The target is an S100-Z-like protein from the frog Pseudophryne corroboree, or possibly one domain of it.

Target sequence: MPTQLETALEEMIAVFYEFSKQEGNQNLLTKGELQKLLQEELKLPEWTQKDPSYVDIILKTVDENKDGQVSFEEYAKLVSRLIQSYHDFNQ

Its site is mostly helical, running from a loop at Lys43 to Pro45, through Trp47 and a stretch bearing Ile57 and Thr61, to the last helix, with Arg81, Ser85 and Phe89. Our binder is an antibody Fv.

Starting design: VH: EVQLVESGGGLVQPGGSLRLSCAASGFTIDFYFMHWVRQAPGKGLEWVAYILEEAGHTSYADSVKGRFTISADTSKNTAYLQMNSLRAEDTAVYYCARDKYSLLLALVLAYWGQGTLVTVSS VL: DIQMTQSPSSLSASVGDRVTITCRASQSIESFLAWYQQKPGKAPKLLIYSANRLASGVPSRFSGSGSGTDFTLTISSLQPEDFATYYCQQGYTLPITFGQGTKVEIK

Numbering is sequential along each chain. Binder residues are marked heavy-chain or light-chain, and the residues they touch are the target's. Every structure and binding change here comes from computer prediction, with nothing measured at the bench. Each trial modifies the best design so far, which we call the baseline.

## Trial 1: light-chain 94

We begin with light-chain Leu94Tyr, in CDR-L3, where the leucine rests against Trp47. The predicted outcome is no real change in binding, so we keep the baseline. Tyrosine also rests on Trp47, and light-chain Thr93 settles against Glu46. Apparently an aliphatic or an aromatic side chain can cover this tryptophan.

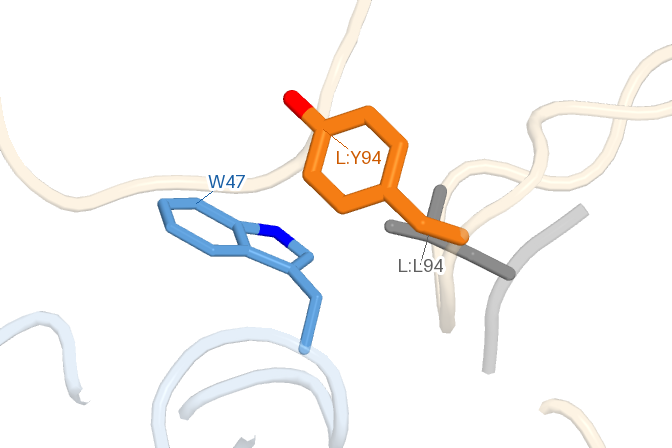
Light-chain Leu94Tyr beside Trp47, with the old side chain gray, the new one orange and target residues blue. Only one of the repeated predictions is pictured each time, with dashes for its possible hydrogen bonds; the description keeps to bonds found in a majority of the models.

## Trial 2: heavy-chain 103

Heavy-chain Leu103Met replaces a CDR-H3 leucine lying against Ile58, Thr61 and Arg81. With this change, the binder is expected to hold just as strongly, and the baseline stands. Methionine keeps Thr61 and Arg81 but lets go of Ile58. Heavy-chain Ser102 loses its backbone hydrogen bond to Ser85, while light-chain Thr93 gains Glu46. A similarly sized hydrophobic residue seems an even trade.

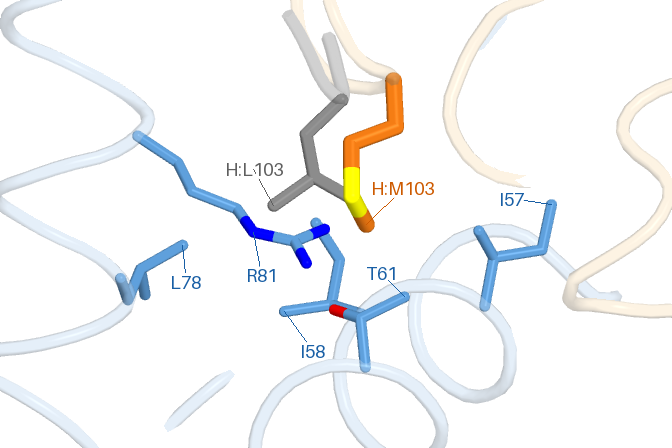
Heavy-chain Leu103Met with Ile57, Ile58, Thr61, Leu78 and Arg81.

## Trial 3: heavy-chain 102 and 105

Heavy-chain Ser102Arg comes with heavy-chain Leu105Ile. The serine hydrogen-bonds to Arg81 and, through backbone, to Ser85; the leucine touches Trp47. By the model's reckoning, this variant is as good a binder as the baseline, which we retain. Arginine meets Gln84 and forms a salt bridge with Asp88, isoleucine lies on Ser85 and Tyr86, and heavy-chain Tyr101 leaves Ser85. The new contacts probably just replace the old.

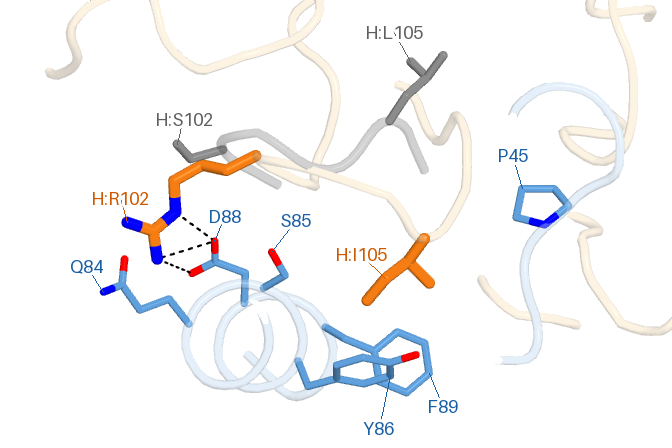
Heavy-chain Ser102Arg and Leu105Ile near Gln84, Ser85, Tyr86 and Asp88, with the old binder laid onto the new pose.

## Trial 4: light-chain 32 and 94

Next come light-chain Phe32Ala and Leu94Val. The phenylalanine, in CDR-L1, covers Leu44 and Pro45, and the leucine meets Trp47. The pair is likely a setback, and we discard it. The model cannot place this binder with confidence, so there are no contacts to read. Shrinking both side chains may remove too much hydrophobic surface, though we cannot separate their effects.

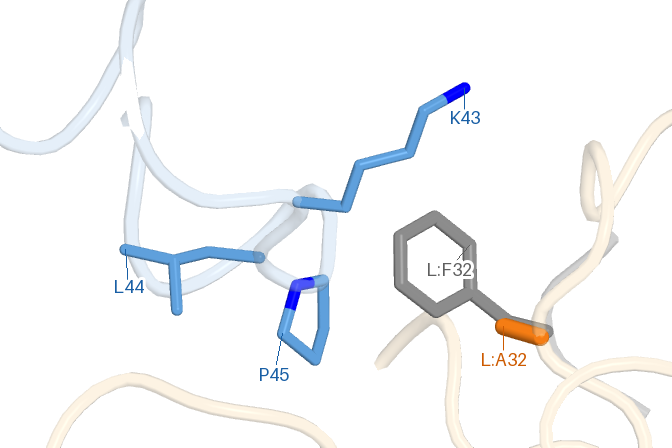
Light-chain Phe32Ala by Lys43, Leu44 and Pro45, with the variant laid onto the earlier pose.

## Trial 5: heavy-chain 111

Heavy-chain Tyr111Trp alters a CDR-H3 residue with no consistent target contact. The computed outcome is essentially unchanged binding, and the baseline stays. Tryptophan finds no lasting partner either, although heavy-chain Leu104 now reaches Leu38. A larger ring presumably adds little so far out at the edge.

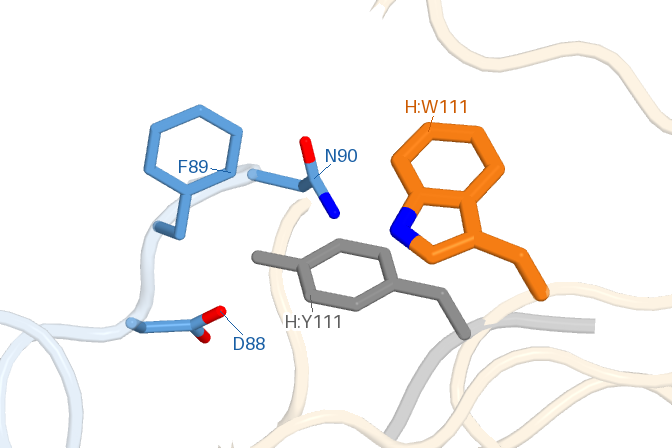
Heavy-chain Tyr111Trp with Asp88, Phe89 and Asn90.

## Trial 6: heavy-chain 100 and light-chain 32

Here we combine heavy-chain Lys100Gly and light-chain Phe32Tyr. The CDR-H3 lysine leans on Phe89, and the phenylalanine on Leu44 and Pro45. Changed this way, the binder is predicted to bind less strongly, so neither change is kept. No reliable pose emerges. Glycine removes a side chain and may loosen the loop, while tyrosine brings a hydroxyl to a nonpolar patch; either could be responsible.

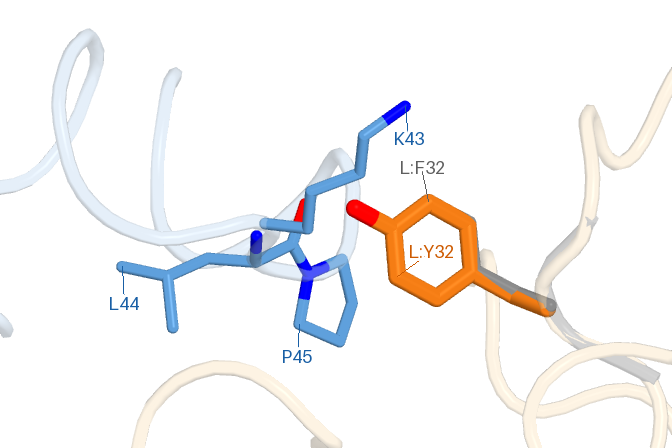
Light-chain Phe32Tyr near Lys43, Leu44 and Pro45, with the variant superposed on the earlier pose.

## Trial 7: light-chain 93

Light-chain Thr93Leu replaces a CDR-L3 threonine that only grazes Glu46 and Trp47. The model rates this variant level with the baseline, and we leave it aside. Leucine lies against Glu46 and Lys50, and heavy-chain Ala55 gains packing with Lys60. These charged partners probably offer a leucine little hydrophobic burial.

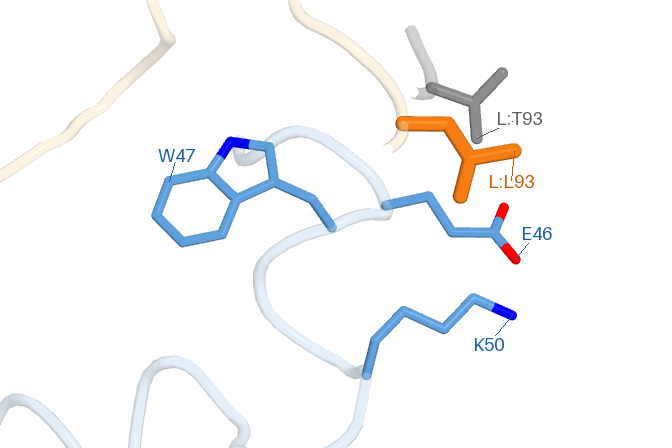
Light-chain Thr93Leu with Glu46, Trp47 and Lys50.

## Trial 8: light-chain 91

In light-chain Gly91Arg, also in CDR-L3, the original glycine just brushes Pro45. The change is likely a wash, so the baseline holds. Arginine only skims Pro45 and Trp47 and forms no salt bridge with the target, which suggests its length and charge go unused.

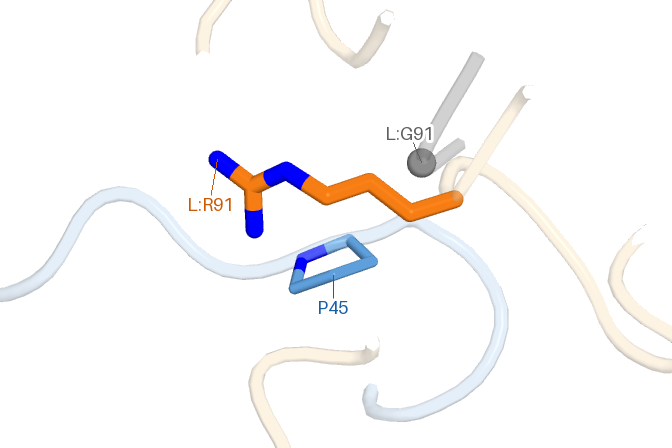
Light-chain Gly91Arg beside Pro45.

## Trial 9: heavy-chain 106 and 107

Heavy-chain Ala106Met and Leu107Gly change neighbors in CDR-H3. The alanine is only lightly in touch with Pro45, while the leucine sits on Trp47. The modelled outcome is no real change in binding, and we keep neither.

Methionine now presses on Pro45, and glycine scarcely reaches Trp47. Heavy-chain Leu52 gains Ile57, heavy-chain His57 hydrogen-bonds to Ser53, and heavy-chain Leu105 makes a backbone hydrogen bond to Trp47. Heavy-chain Glu54, however, loses Thr61 and its salt bridge to Arg81. Gains and losses appear to cancel.

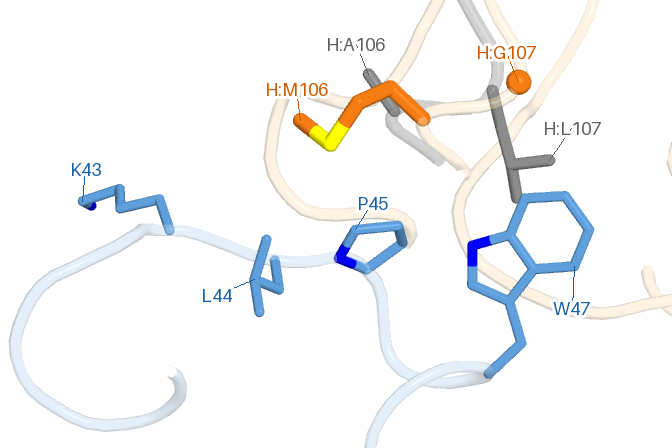
Heavy-chain Ala106Met and Leu107Gly with Lys43, Leu44, Pro45 and Trp47.

## Trial 10: heavy-chain 103 and 107

Now heavy-chain Leu103Pro accompanies Leu107Gly. The first leucine contacts Ile58, Thr61 and Arg81, the second Trp47. With these changes, we expect the binder to hold about as strongly, and the baseline remains.

The pose shifts, putting proline on Tyr54 and Ile58, with glycine hardly touching Trp47. Heavy-chain Glu54 trades Thr61 and Arg81 for Ile57, heavy-chain Phe31 takes up Thr61, and heavy-chain His57 leaves Ile57 to hydrogen-bond with Asp51. This face seems to accept more than one arrangement.

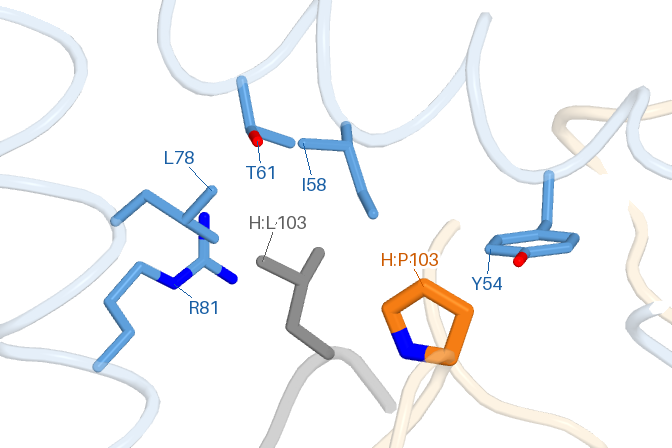
Heavy-chain Leu103Pro with Tyr54, Ile58, Thr61, Leu78 and Arg81.

## Trial 11: light-chain 92

Light-chain Tyr92Asn changes a CDR-L3 tyrosine that lies against Glu46 and shares a backbone-to-backbone hydrogen bond with it. By the model's reckoning, this variant is a stronger binder, and it becomes the baseline.

Asparagine keeps those contacts, extends the backbone pairing to Trp47, and hydrogen-bonds through its side chain to the backbone of Glu46. A short amide is well suited to meeting exposed backbone near the start of a helix, which plausibly explains the gain.

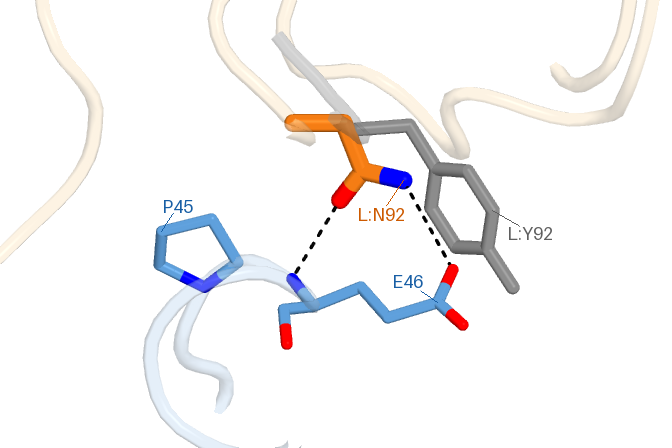
Light-chain Tyr92Asn with Pro45 and Glu46.

## Trial 12: light-chain 32

With light-chain Asn92 in place, we try light-chain Phe32Tyr alone. The phenylalanine still covers Leu44 and Pro45. This is likely a step backward, and we drop it. Tyrosine holds Pro45 but loses Leu44, and a new salt bridge from light-chain Glu30 to Lys43 does not compensate. The hydroxyl may keep the ring from seating on this nonpolar patch.

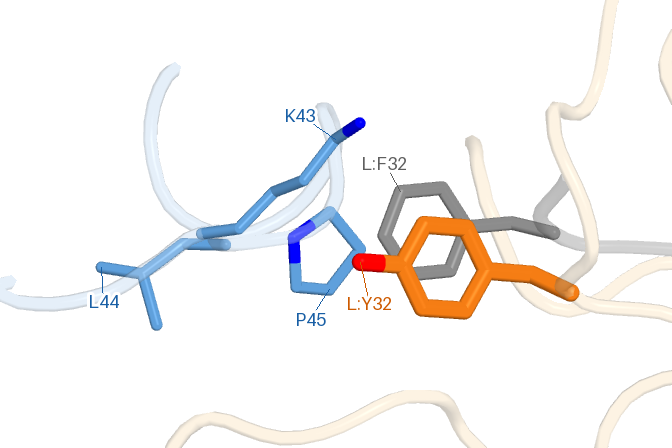
Light-chain Phe32Tyr with Lys43, Leu44 and Pro45.

## Trial 13: heavy-chain 55

Heavy-chain Ala55Phe enlarges a CDR-H2 residue that sits against Ile57. The predicted outcome is a loss of binding, so alanine stays. Phenylalanine spreads over Ile57, Lys60 and Thr61, but neighboring heavy-chain Glu54 comes off Thr61. Despite its wider reach, the ring may disturb the loop's close fit to the helix.

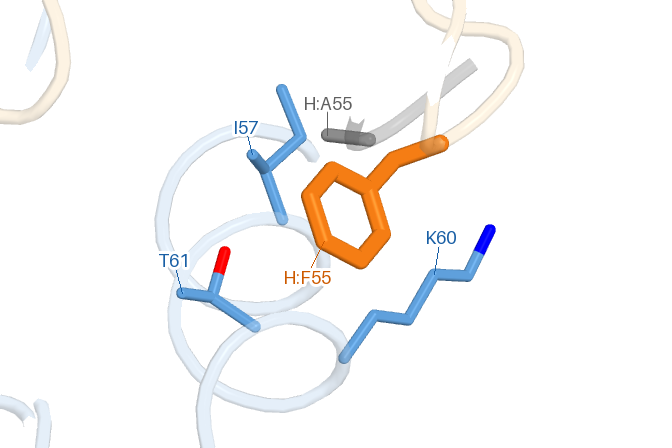
Heavy-chain Ala55Phe with Ile57, Lys60 and Thr61.

## Trial 14: heavy-chain 100

Heavy-chain Lys100Ile replaces a lysine that, in this baseline, lies on Phe89 and hydrogen-bonds to the backbone of Asp88 and Gln91. So changed, the binder is expected to bind more weakly, and we keep lysine.

Isoleucine retains Phe89 but cannot make those hydrogen bonds. Nearby packing reshuffles: heavy-chain Leu104 leaves Tyr54, heavy-chain Leu105 moves from Tyr86 to Trp47, and heavy-chain Leu107 leaves Trp47. Lysine's amine probably matters because it caps the free carbonyls where the target's last helix ends.

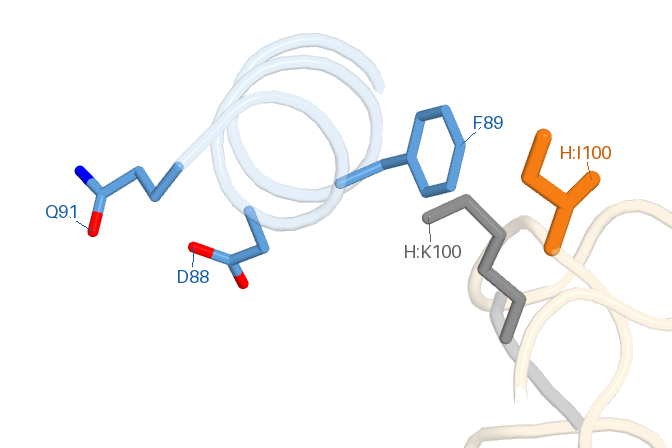
Heavy-chain Lys100Ile with Asp88, Phe89 and Gln91.

## Trial 15: heavy-chain 101

Heavy-chain Tyr101Leu changes a CDR-H3 tyrosine now resting on Asp88 and Phe89. The model judges this variant a weaker binder than the baseline, and it is set aside. Leucine gives up that packing and makes only a backbone hydrogen bond to Ser85. Heavy-chain Glu54 loses its salt bridge to Arg81, and heavy-chain Lys100 its bond to Asp88. A purely nonpolar side chain may suit this partly polar surface poorly.

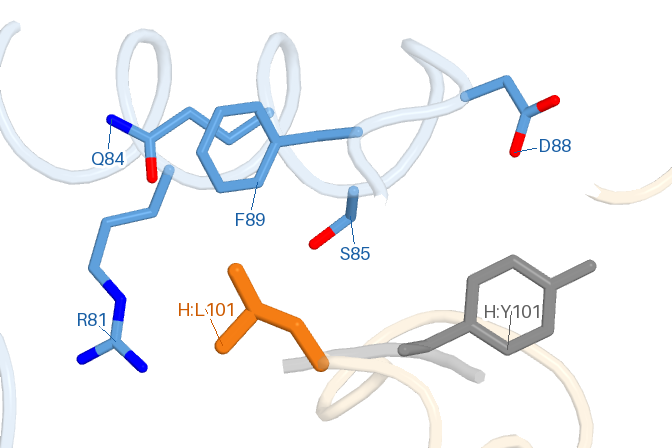
Heavy-chain Tyr101Leu with Arg81, Gln84, Ser85, Asp88 and Phe89.

## Trial 16: light-chain 32

Light-chain Phe32Met returns us to the ring over Leu44 and Pro45. It is likely a setback for binding, so phenylalanine remains. Like tyrosine, methionine keeps Pro45 and loses Leu44, while light-chain Glu30 pairs with Lys43. Heavy-chain Leu105 gains a backbone hydrogen bond to Trp47, but heavy-chain Lys100 comes off Phe89 and heavy-chain Leu104 off Leu82. Hydrophobicity alone seems insufficient without phenylalanine's shape.

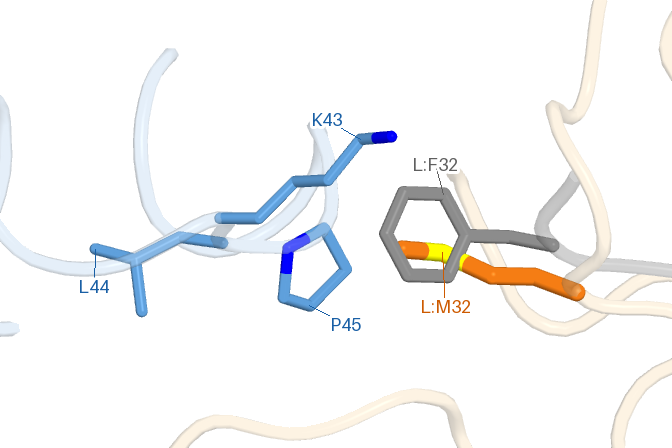
Light-chain Phe32Met with Lys43, Leu44 and Pro45.

## Trial 17: heavy-chain 55

Heavy-chain Ala55Pro replaces the alanine against Ile57. The computed outcome is weaker binding, and the baseline is unchanged. Proline touches Ile57 and Lys60, but heavy-chain Glu54 loses both Thr61 and Arg81. Heavy-chain Lys100 swaps its bond to the Asp88 backbone for a salt bridge with that residue. Like phenylalanine, proline may unsettle CDR-H2, though losing these glutamate contacts was tolerated in trials 9 and 10, so that alone is an incomplete explanation.

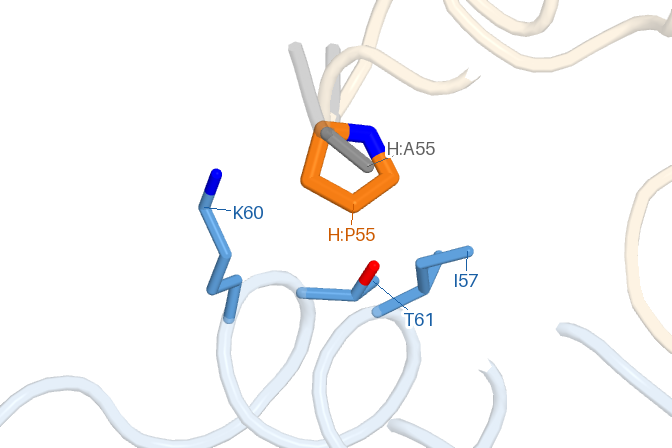
Heavy-chain Ala55Pro with Ile57, Lys60 and Thr61.

## Trial 18: heavy-chain 101 and 107

Heavy-chain Tyr101Gln comes with heavy-chain Leu107Ala. The tyrosine lies on Asp88 and Phe89, the leucine on Trp47. With both changes, the binder is predicted to bind more strongly, and we carry both forward.

Glutamine hydrogen-bonds to Ser85 and packs against it and Phe89, while alanine has no lasting target contact. Heavy-chain Lys100 adds a hydrogen bond to the Phe89 backbone, and heavy-chain Ala55 a backbone bond to Lys60. Heavy-chain Leu104 moves from Tyr54 to Tyr86, which heavy-chain Leu105 vacates, and light-chain Arg53 leaves Phe89. Glutamine may supply the polarity that leucine lacked at heavy-chain 101, and alanine may give the loop room, but neither was tested alone.

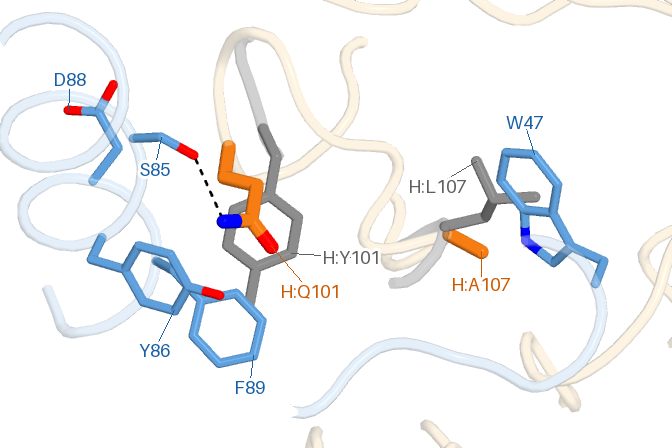
Heavy-chain Tyr101Gln and Leu107Ala with Trp47, Ser85, Tyr86, Asp88 and Phe89.

## What this target wants

The best design overall carries light-chain Tyr92Asn with heavy-chain Tyr101Gln and Leu107Ala. Its modelled interface is confident, and its predicted binding is far better than at the start.

Final design: VH: EVQLVESGGGLVQPGGSLRLSCAASGFTIDFYFMHWVRQAPGKGLEWVAYILEEAGHTSYADSVKGRFTISADTSKNTAYLQMNSLRAEDTAVYYCARDKQSLLLAAVLAYWGQGTLVTVSS VL: DIQMTQSPSSLSASVGDRVTITCRASQSIESFLAWYQQKPGKAPKLLIYSANRLASGVPSRFSGSGSGTDFTLTISSLQPEDFATYYCQQGNTLPITFGQGTKVEIK

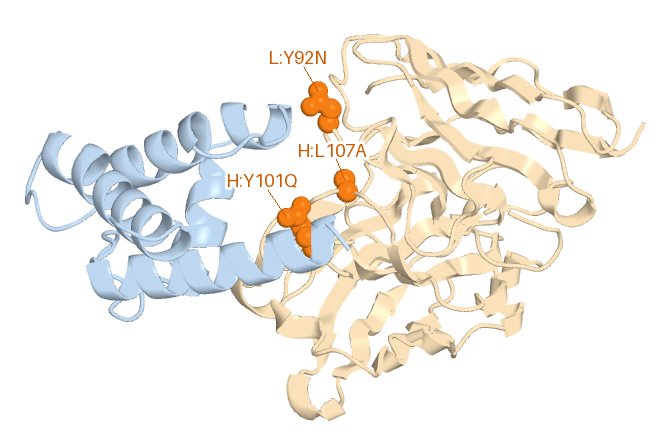
The final complex, with the target pale blue, the binder pale orange and side chains that differ from the start as orange spheres.

The predictions favor a hydrophobic center bordered by well-placed hydrogen bonds. Heavy-chain leucines 103 to 105 cover Ile58, Thr61, Leu82, Tyr86 and Trp47, with light-chain Leu94 also on Trp47; similar substitutions here are often tolerated. Light-chain 32 is stricter, preferring phenylalanine over Leu44 and Pro45.

At the borders, they favor asparagine at light-chain 92 for the backbone of Glu46 and Trp47, and lysine at heavy-chain 100 for the backbone from Asp88 to Gln91. Glutamine at heavy-chain 101, facing Ser85, is favored together with alanine at heavy-chain 107. Heavy-chain 55 does best as alanine against Ile57, beside the salt bridge from heavy-chain Glu54 to Arg81.

They argue against bulk or proline at heavy-chain 55, branched nonpolar replacements at heavy-chain 100 and 101, and any tested substitute for light-chain Phe32. Larger side chains at the fringe bring no predicted gain, while both favored variants put a smaller amide where a tyrosine stood.